# Designing a minibinder against a bacterial DUF3859 protein

A loop tryptophan is the most distinctive residue of this site on a bacterial DUF3859 domain-containing protein, where it lies among many acidic side chains. The starting binder was a helical protein of 81 residues. Nothing here was measured: all structures and effects are predictions.

Target sequence: MAKAKAQVEIKSYGIYNLWDKDDKKLPKVQKFTSQVPAEVDIEFGFIVNIKKAKGQKIRYCVYHPNIPDKKGNVMPPFDGEEYIRNNNWDFYLGDTIWLPIEDKVGEWRMTIEIDGVEIASKTFDVNLPELDGEIGFWKRRGF

Starting binder: SDAAIEALLERGENAEDDDELFAAVKAFLDIATDGSPEVRRILKAFLELVEETGGPSSSAQHTVYRRLRVRLHKEGLLNNQ

The two are predicted to dock like this:
Amino acid sequence: MAKAKAQVEIKSYGIYNLWDKDDKKLPKVQKFTSQVPAEVDIEFGFIVNIKKAKGQKIRYCVYHPNIPDKKGNVMPPFDGEEYIRNNNWDFYLGDTIWLPIEDKVGEWRMTIEIDGVEIASKTFDVNLPELDGEIGFWKRRGF
Amino acid sequence: SDAAIEALLERGENAEDDDELFAAVKAFLDIATDGSPEVRRILKAFLELVEETGGPSSSAQHTVYRRLRVRLHKEGLLNNQ
Repeated sequence: MAKAKAQVEIKSYGIYNLWDKDDKKLPKVQKFTSQVPAEVDIEFGFIVNIKKAKGQKIRYCVYHPNIPDKKGNVMPPFDGEEYIRNNNWDFYLGDTIWLPIEDKVGEWRMTIEIDGVEIASKTFDVNLPELDGEIGFWKRRGF
Repeated sequence: SDAAIEALLERGENAEDDDELFAAVKAFLDIATDGSPEVRRILKAFLELVEETGGPSSSAQHTVYRRLRVRLHKEGLLNNQ
């Protein structure tokens, strides 16, 4: 019998508490949303569960908006690879927003592939907070 | 040790390019696991140096910058963002 196909489910997405990749625990979701405020240190992304694929390799990509390097060249997507560690595996893919805020505004597409086939993706819209007349809305606006 | 983490700060302060600075930050983060006053002072010094570069310019630099900011939050040095 050919090996079983990976079974993939998005468990959560949106805004998370800050994540220290050196911790053994995944971040906790704070709000399910694809609308992300453009505020420094906002953590956003998604957690995927992958079953029946131990030993296979994922390739992940974070397609950011036109974020330049210091020379003004648009940086390539942020990417990496991981081996699936067991047959019921949870993986967080996400990022945080840093200064300057303006070049983080726009569409962020996060993808996970096995053998060149996309198995999961999420798209986020990072938007500048709008000031309203009654209260300061800036970095505290959620979507 | 305090001598080791001070040497890493000096290495970052004397870096000739951004990759050398970010490498010093990474090395510091890898060994400075406590919240001592000296570690906290060096964390803030590195943040200032890194932000003076205009921020990360590569995926590798981005990873280090993200780690640095998360660590500063854990130490309470960036509260009220």

The binder faced the site mainly with helix 4 and the loop before it. A script chose the changes, applying each set to the best design so far, called the parent sequence.

## 1. P56Q + H62L

P56Q + H62L scored below the parent sequence. The binder's loop residue Pro56 had rested on target Trp98, while His62 in helix 4 had packed against target Phe78 and Trp98 and hydrogen-bonded to Asp95. Leucine cannot make that bond, and glutamine lacks proline's rigidity. Either loss may have mattered, but the variant could not be placed reliably.

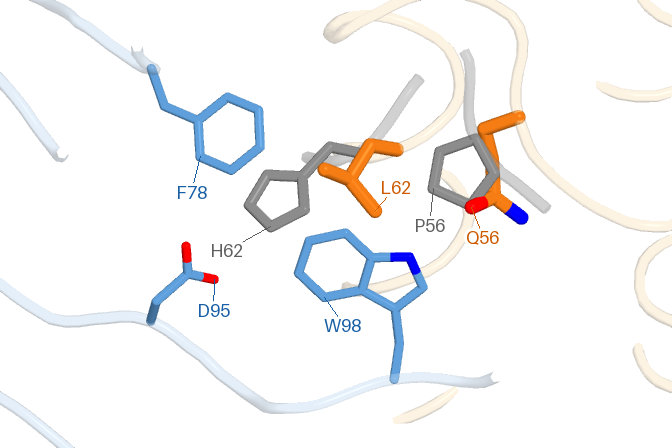
H62L and P56Q near target Phe78, Asp95 and Trp98, with old side chains gray, new ones orange and target residues blue. Each close-up shows one of several predicted models, with close polar atoms joined by dashes; a bond that most other predictions lack is treated as absent in the text.

## 2. S58I + Q81R

S58I + Q81R was predicted to be severely damaging. Both binder loop positions were peripheral: Ser58 grazed target Met75, and the terminal Gln81 brushed target Val40, Asp41 and Lys139. No dependable pose emerged, and such faint contacts do not explain the loss.

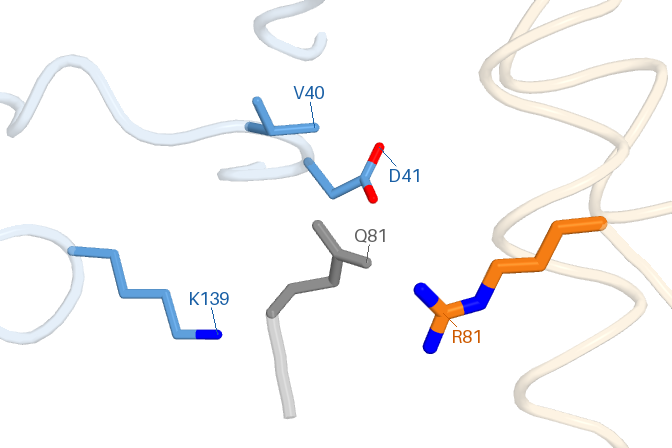
Q81R, laid onto the parent's pose, near target Val40, Asp41 and Lys139.

## 3. S59A + H62I

With S59A + H62I, predicted affinity was far lower. Binder Ser59, early in helix 4, had only skimmed target Phe78 and Asp79, so His62 seemed the costlier loss. Isoleucine offers neither a flat ring nor a hydrogen bond for target Asp95, although the binding mode was too uncertain to confirm this reading.

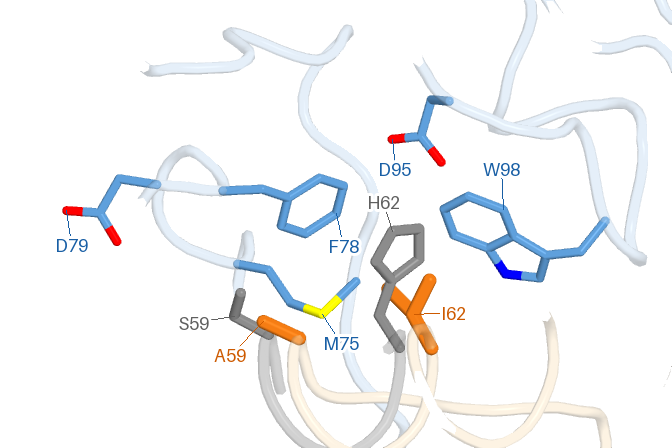
H62I and S59A near target Phe78, Asp79, Asp95 and Trp98.

## 4. R66N + Q81N

R66N + Q81N underperformed in silico. From helix 4, binder Arg66 had formed a salt bridge with target Glu43, hydrogen-bonded to the Gly94 backbone and packed on Asp95. The variant's position was unresolved, but short, neutral asparagine probably suits this acidic patch poorly. The terminal glutamine had little contact to lose.

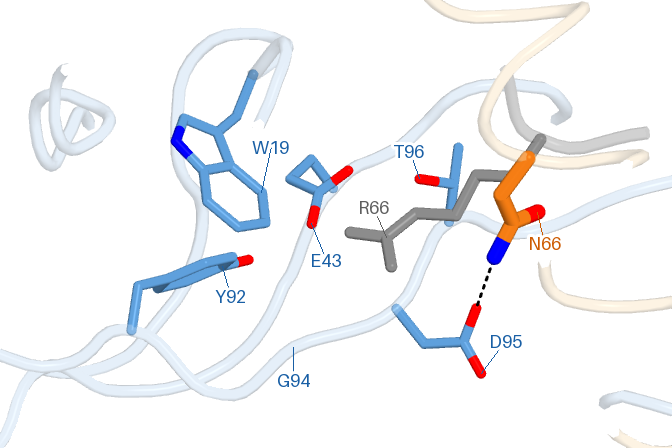
R66N near target Glu43, Gly94 and Asp95.

## 5. S58N + Q81D

S58N + Q81D was predicted to be advantageous and became the parent sequence. Binder Asn58 grazed target Met75 just as serine had, and Asp81 made no lasting contact. These contacts leave the gain unexplained.

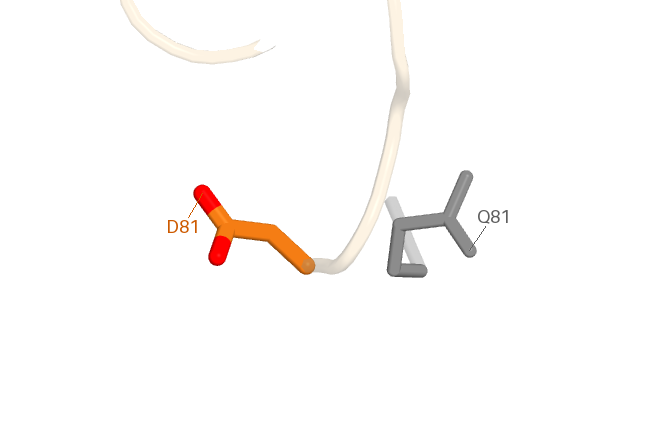
Q81D, with the old binder laid onto the new pose and no target residue close enough to draw.

## 6. N58L + Y65F + R66N + R67Y

N58L + Y65F + R66N + R67Y scored far below the parent sequence and yielded no trustworthy pose. In helix 4, binder Tyr65 had packed on target Trp98, while Arg66 and Arg67 had paired with target Glu43 and Asp22. Removing those positive charges plausibly outweighed losing a hydroxyl at 65 or altering peripheral position 58.

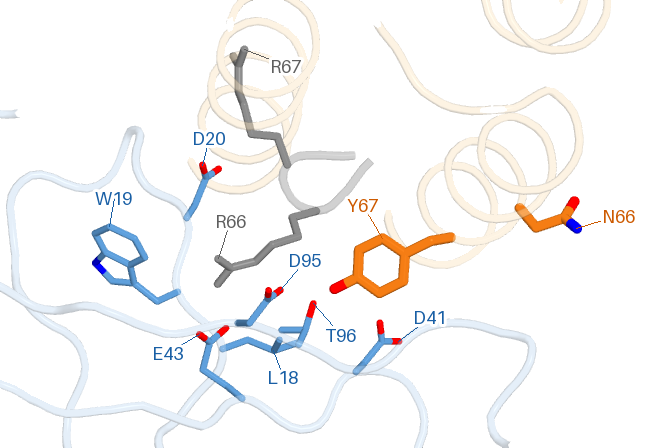
R66N and R67Y, laid onto the parent's pose, near target Asp20, Glu43 and Asp95.

## 7. R67Q + K74A

R67Q + K74A was predicted to destabilize the complex. Binder Arg67 and Lys74, both in helix 4, had formed salt bridges with target Asp22 and Asp23. Gln67 merely brushed target Lys21, and Ala74 had no stable partner, suggesting that this aspartate-rich loop favors long, positive side chains.

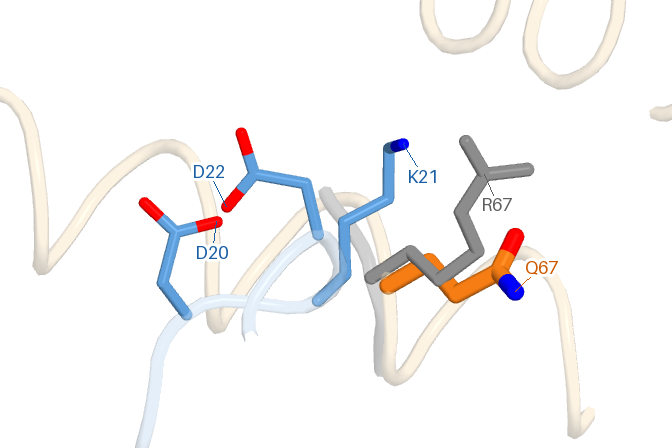
R67Q near target Asp20, Lys21 and Asp22.

## 8. P56V + H62Y + T63Y + R66N

Predicted affinity fell sharply with P56V + H62Y + T63Y + R66N. Binder Thr63 in helix 4 had no steady contact, but the other changes replaced residues touching target Trp98, Asp95 and Glu43. Tyrosine kept a ring at 62, though perhaps too large a one. With no reliable pose, the cause stayed open.

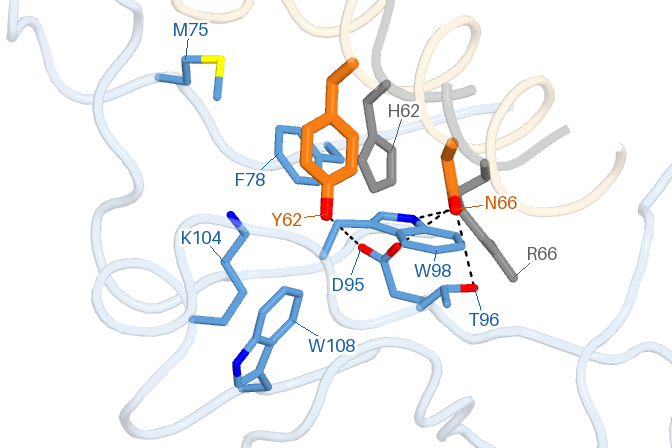
H62Y and R66N near target Phe78, Asp95 and Trp98.

## 9. Y65M + R66S

Y65M + R66S underperformed badly in silico, and its placement was uncertain. The binder gave up an aromatic ring against target Trp98 and the charge facing target Glu43. Flexible methionine and small serine were probably poor substitutes.

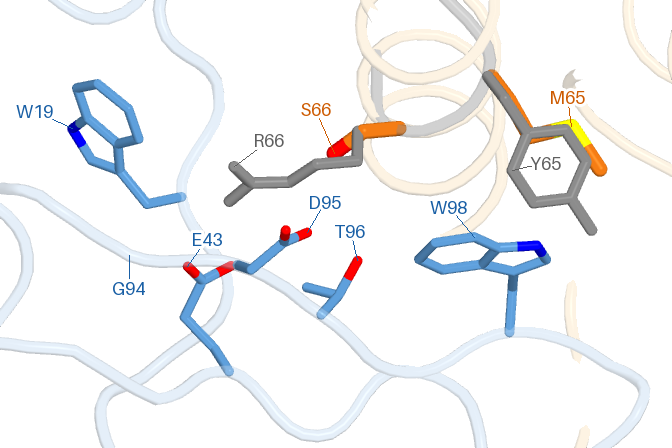
R66S and Y65M, laid onto the parent's pose, near target Glu43, Asp95 and Trp98.

## 10. P56F + H62R + V70R + K74R

P56F + H62R + V70R + K74R was predicted to destabilize the complex greatly. Binder Val70 in helix 4 had nestled against target Trp19 and Asp20. Larger side chains there and at 56 and 62, beside target Trp98, may have crowded the interface, whereas position 74 kept its charge. No convincing pose was available to check this.

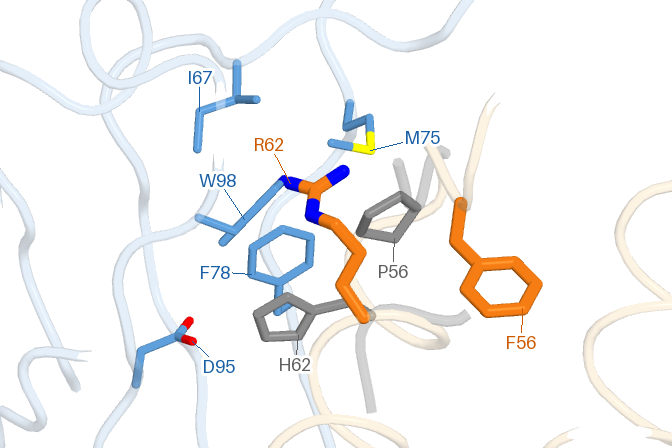
H62R and P56F, laid onto the parent's pose, near target Phe78, Asp95 and Trp98.

## 11. R69L + L78Y

R69L + L78Y was predicted to be highly damaging. Binder Arg69 in helix 4 had packed and formed a salt bridge with target Asp41, which Leu78 in the binder's tail only grazed. The variant had no settled binding mode, but leaving that carboxylate without its partner is a likely cost.

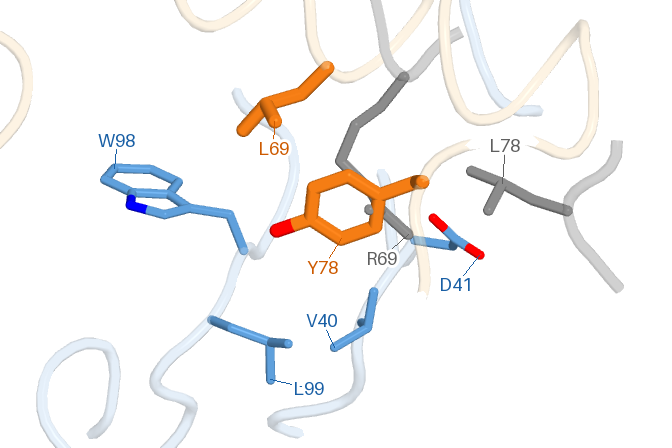
R69L and L78Y near target Val40 and Asp41.

## 12. T53D + S59Y

T53D + S59Y outperformed the parent sequence in silico and replaced it. In helix 3, binder Thr53 had hardly reached target Lys70, whereas Asp53 made a salt bridge and a backbone hydrogen bond with it. Tyr59 turned serine's glancing contact with target Phe78 and Asp79 into packing, and binder His62 now also packed on target Asp95. Complementary charge and broader packing may both have helped.

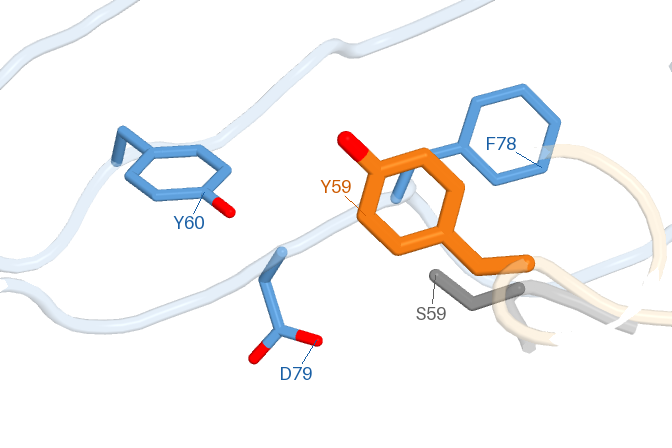
S59Y near target Tyr60, Phe78 and Asp79.

## 13. H62L + K74S

For H62L + K74S, predicted affinity was much lower. Binder Leu62 still packed on target Phe78 and Trp98 but lost Asp95, and Ser74 lost the salt bridge to target Asp23. Elsewhere, binder Arg66 gained a hydrogen bond to target Thr96, while Arg69 stopped packing on target Asp41. Hydrophobic contact apparently could not make up for the missing polar interactions.

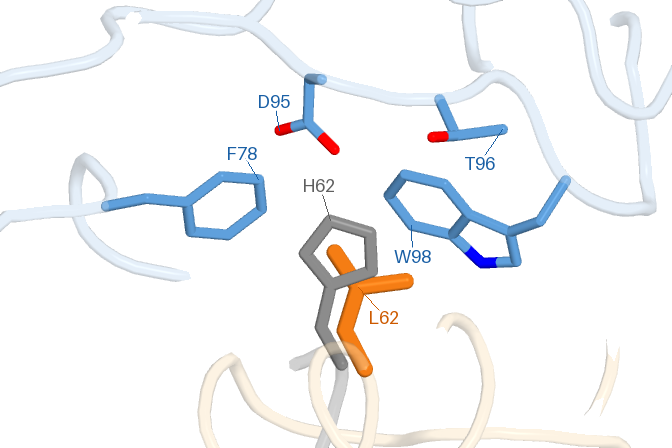
H62L near target Phe78, Asp95 and Trp98.

## 14. F22Y + V50L + R66K + K74R

F22Y + V50L + R66K + K74R was predicted to stabilize the complex and was carried forward. Binder positions 22 and 50, in helices 2 and 3, remained off the interface. Lys66 kept the salt bridge to target Glu43 and the packing on Thr96, left Asp95, and exchanged the backbone hydrogen bond at Gly94 for one at Trp19. Arg74 engaged target Asp20 as well as Asp23, as its broad guanidinium group allows. No single change can be credited.

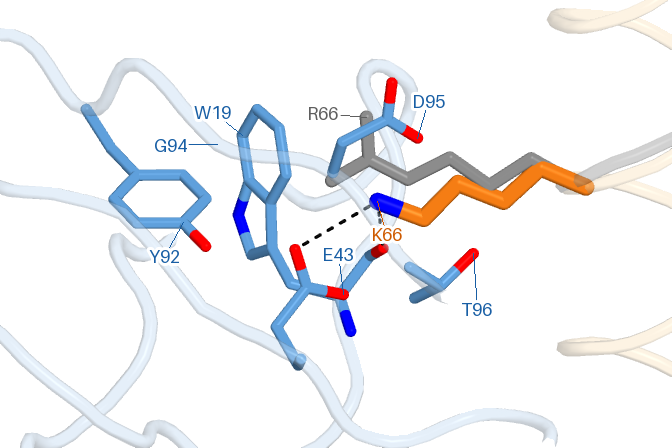
R66K near target Trp19, Glu43 and Thr96.

## 15. T63V + Y65D + R67Y + V70A

T63V + Y65D + R67Y + V70A scored well below the parent sequence. Binder Val63 stayed out of contact, Asp65 lost target Trp98, and Tyr67 traded the salt bridge with target Asp22 for packing on Lys21. Ala70 touched target Trp19 instead of Leu18. Binder Lys66 gained a salt bridge to target Asp95, but Ser57 lost target Asp69 and Lys70, suggesting that the disturbance spread beyond helix 4.

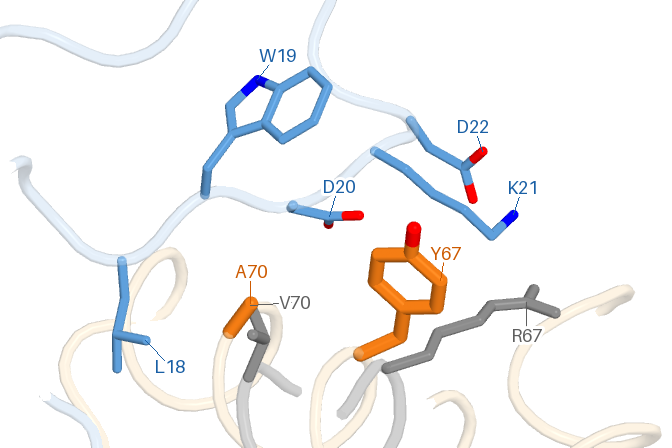
V70A and R67Y near target Leu18, Trp19, Asp20, Lys21 and Asp22.

## 16. R67A + R69F + N80A + D81N

A large drop in predicted affinity followed R67A + R69F + N80A + D81N. Binder Phe69 packed on target Val40, Asp41 and Thr96 but could not form a salt bridge, and Ala67 lost target Asp22. The altered tail residues made no steady contact. Hydrogen bonds to target Lys70 and binder Arg74's pairing with target Asp20 also vanished. Extra packing seemed a poor exchange for charge.

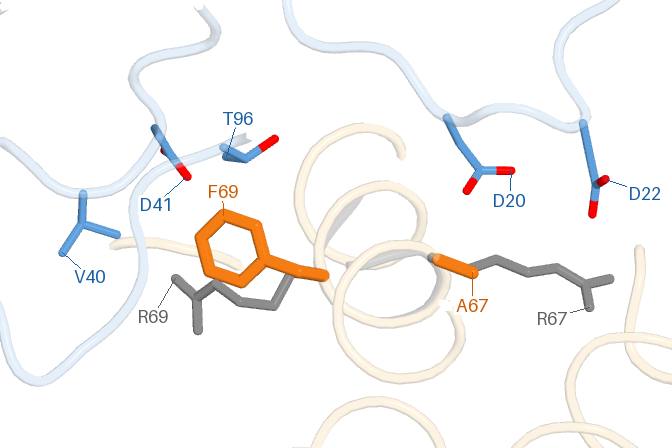
R69F and R67A near target Asp22, Val40, Asp41 and Thr96.

## 17. T63D + Y65W

T63D + Y65W was predicted to be very damaging. Binder Asp63 gained a salt bridge with target Lys21, Trp65 spread across target Val40, Thr96 and Trp98, and hydrogen bonds formed to target Thr96 and Lys70. However, binder His62 stopped packing on target Phe78 and Asp95, and Tyr59 lost target Asp79. The new contacts may have pulled helix 4 out of its better fit.

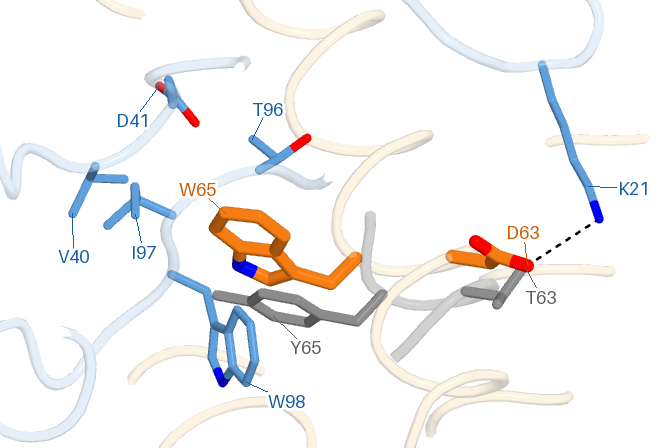
Y65W and T63D near target Lys21, Val40, Thr96 and Trp98.

## 18. Y59W + K66R + R69E + L78S

Y59W + K66R + R69E + L78S underperformed by a wide margin in silico, with no credible pose. Binder position 59 grew bulkier beside target Phe78, and tail position 78 had little contact to lose. Arginine at 66 had served in earlier parents, so the likeliest problem was repulsion between binder Glu69 and target Asp41.

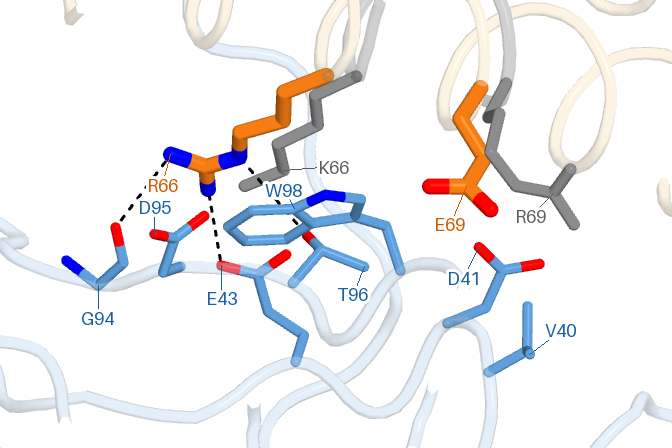
K66R and R69E near target Asp41, Glu43 and Asp95.

## The resulting design

The best design came from round 14 and combined F22Y + V50L + T53D + S58N + S59Y + R66K + K74R + Q81D. It scored far above the starting binder, with a confidently predicted interface.

Final binder: SDAAIEALLERGENAEDDDELYAAVKAFLDIATDGSPEVRRILKAFLELLEEDGGPSNYAQHTVYKRLRVRLHREGLLNND

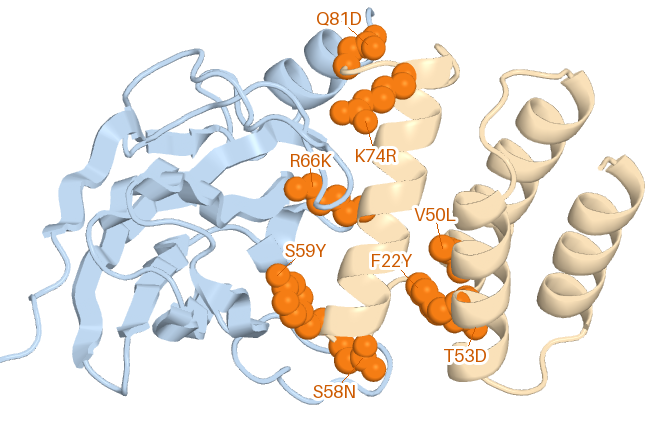
The final complex, with the target pale blue, the binder pale orange and side chains differing from the start as orange spheres.

## What this target wants

The predictions favor a helix with long, positive side chains facing the target's carboxylates: binder Lys66 for Glu43, Arg67 for Asp22, Arg69 for Asp41, and Arg74 for Asp20 and Asp23. Target Lys70 calls for the opposite charge, supplied by binder Asp18 and Asp53.

Around target Trp98 and Phe78, they favor closely fitting rings: binder Pro56, Tyr59, His62 and Tyr65, with histidine also hydrogen-bonding to target Asp95. Binder Val70 and His73 cover target Leu18, and Ser57 bonds to the target Lys70 backbone.

The predictions argue against removing the positive charges, replacing binder Pro56, His62 or Tyr65, or adding contacts that displace existing ones. Because changes always came in groups, these preferences remain inferences.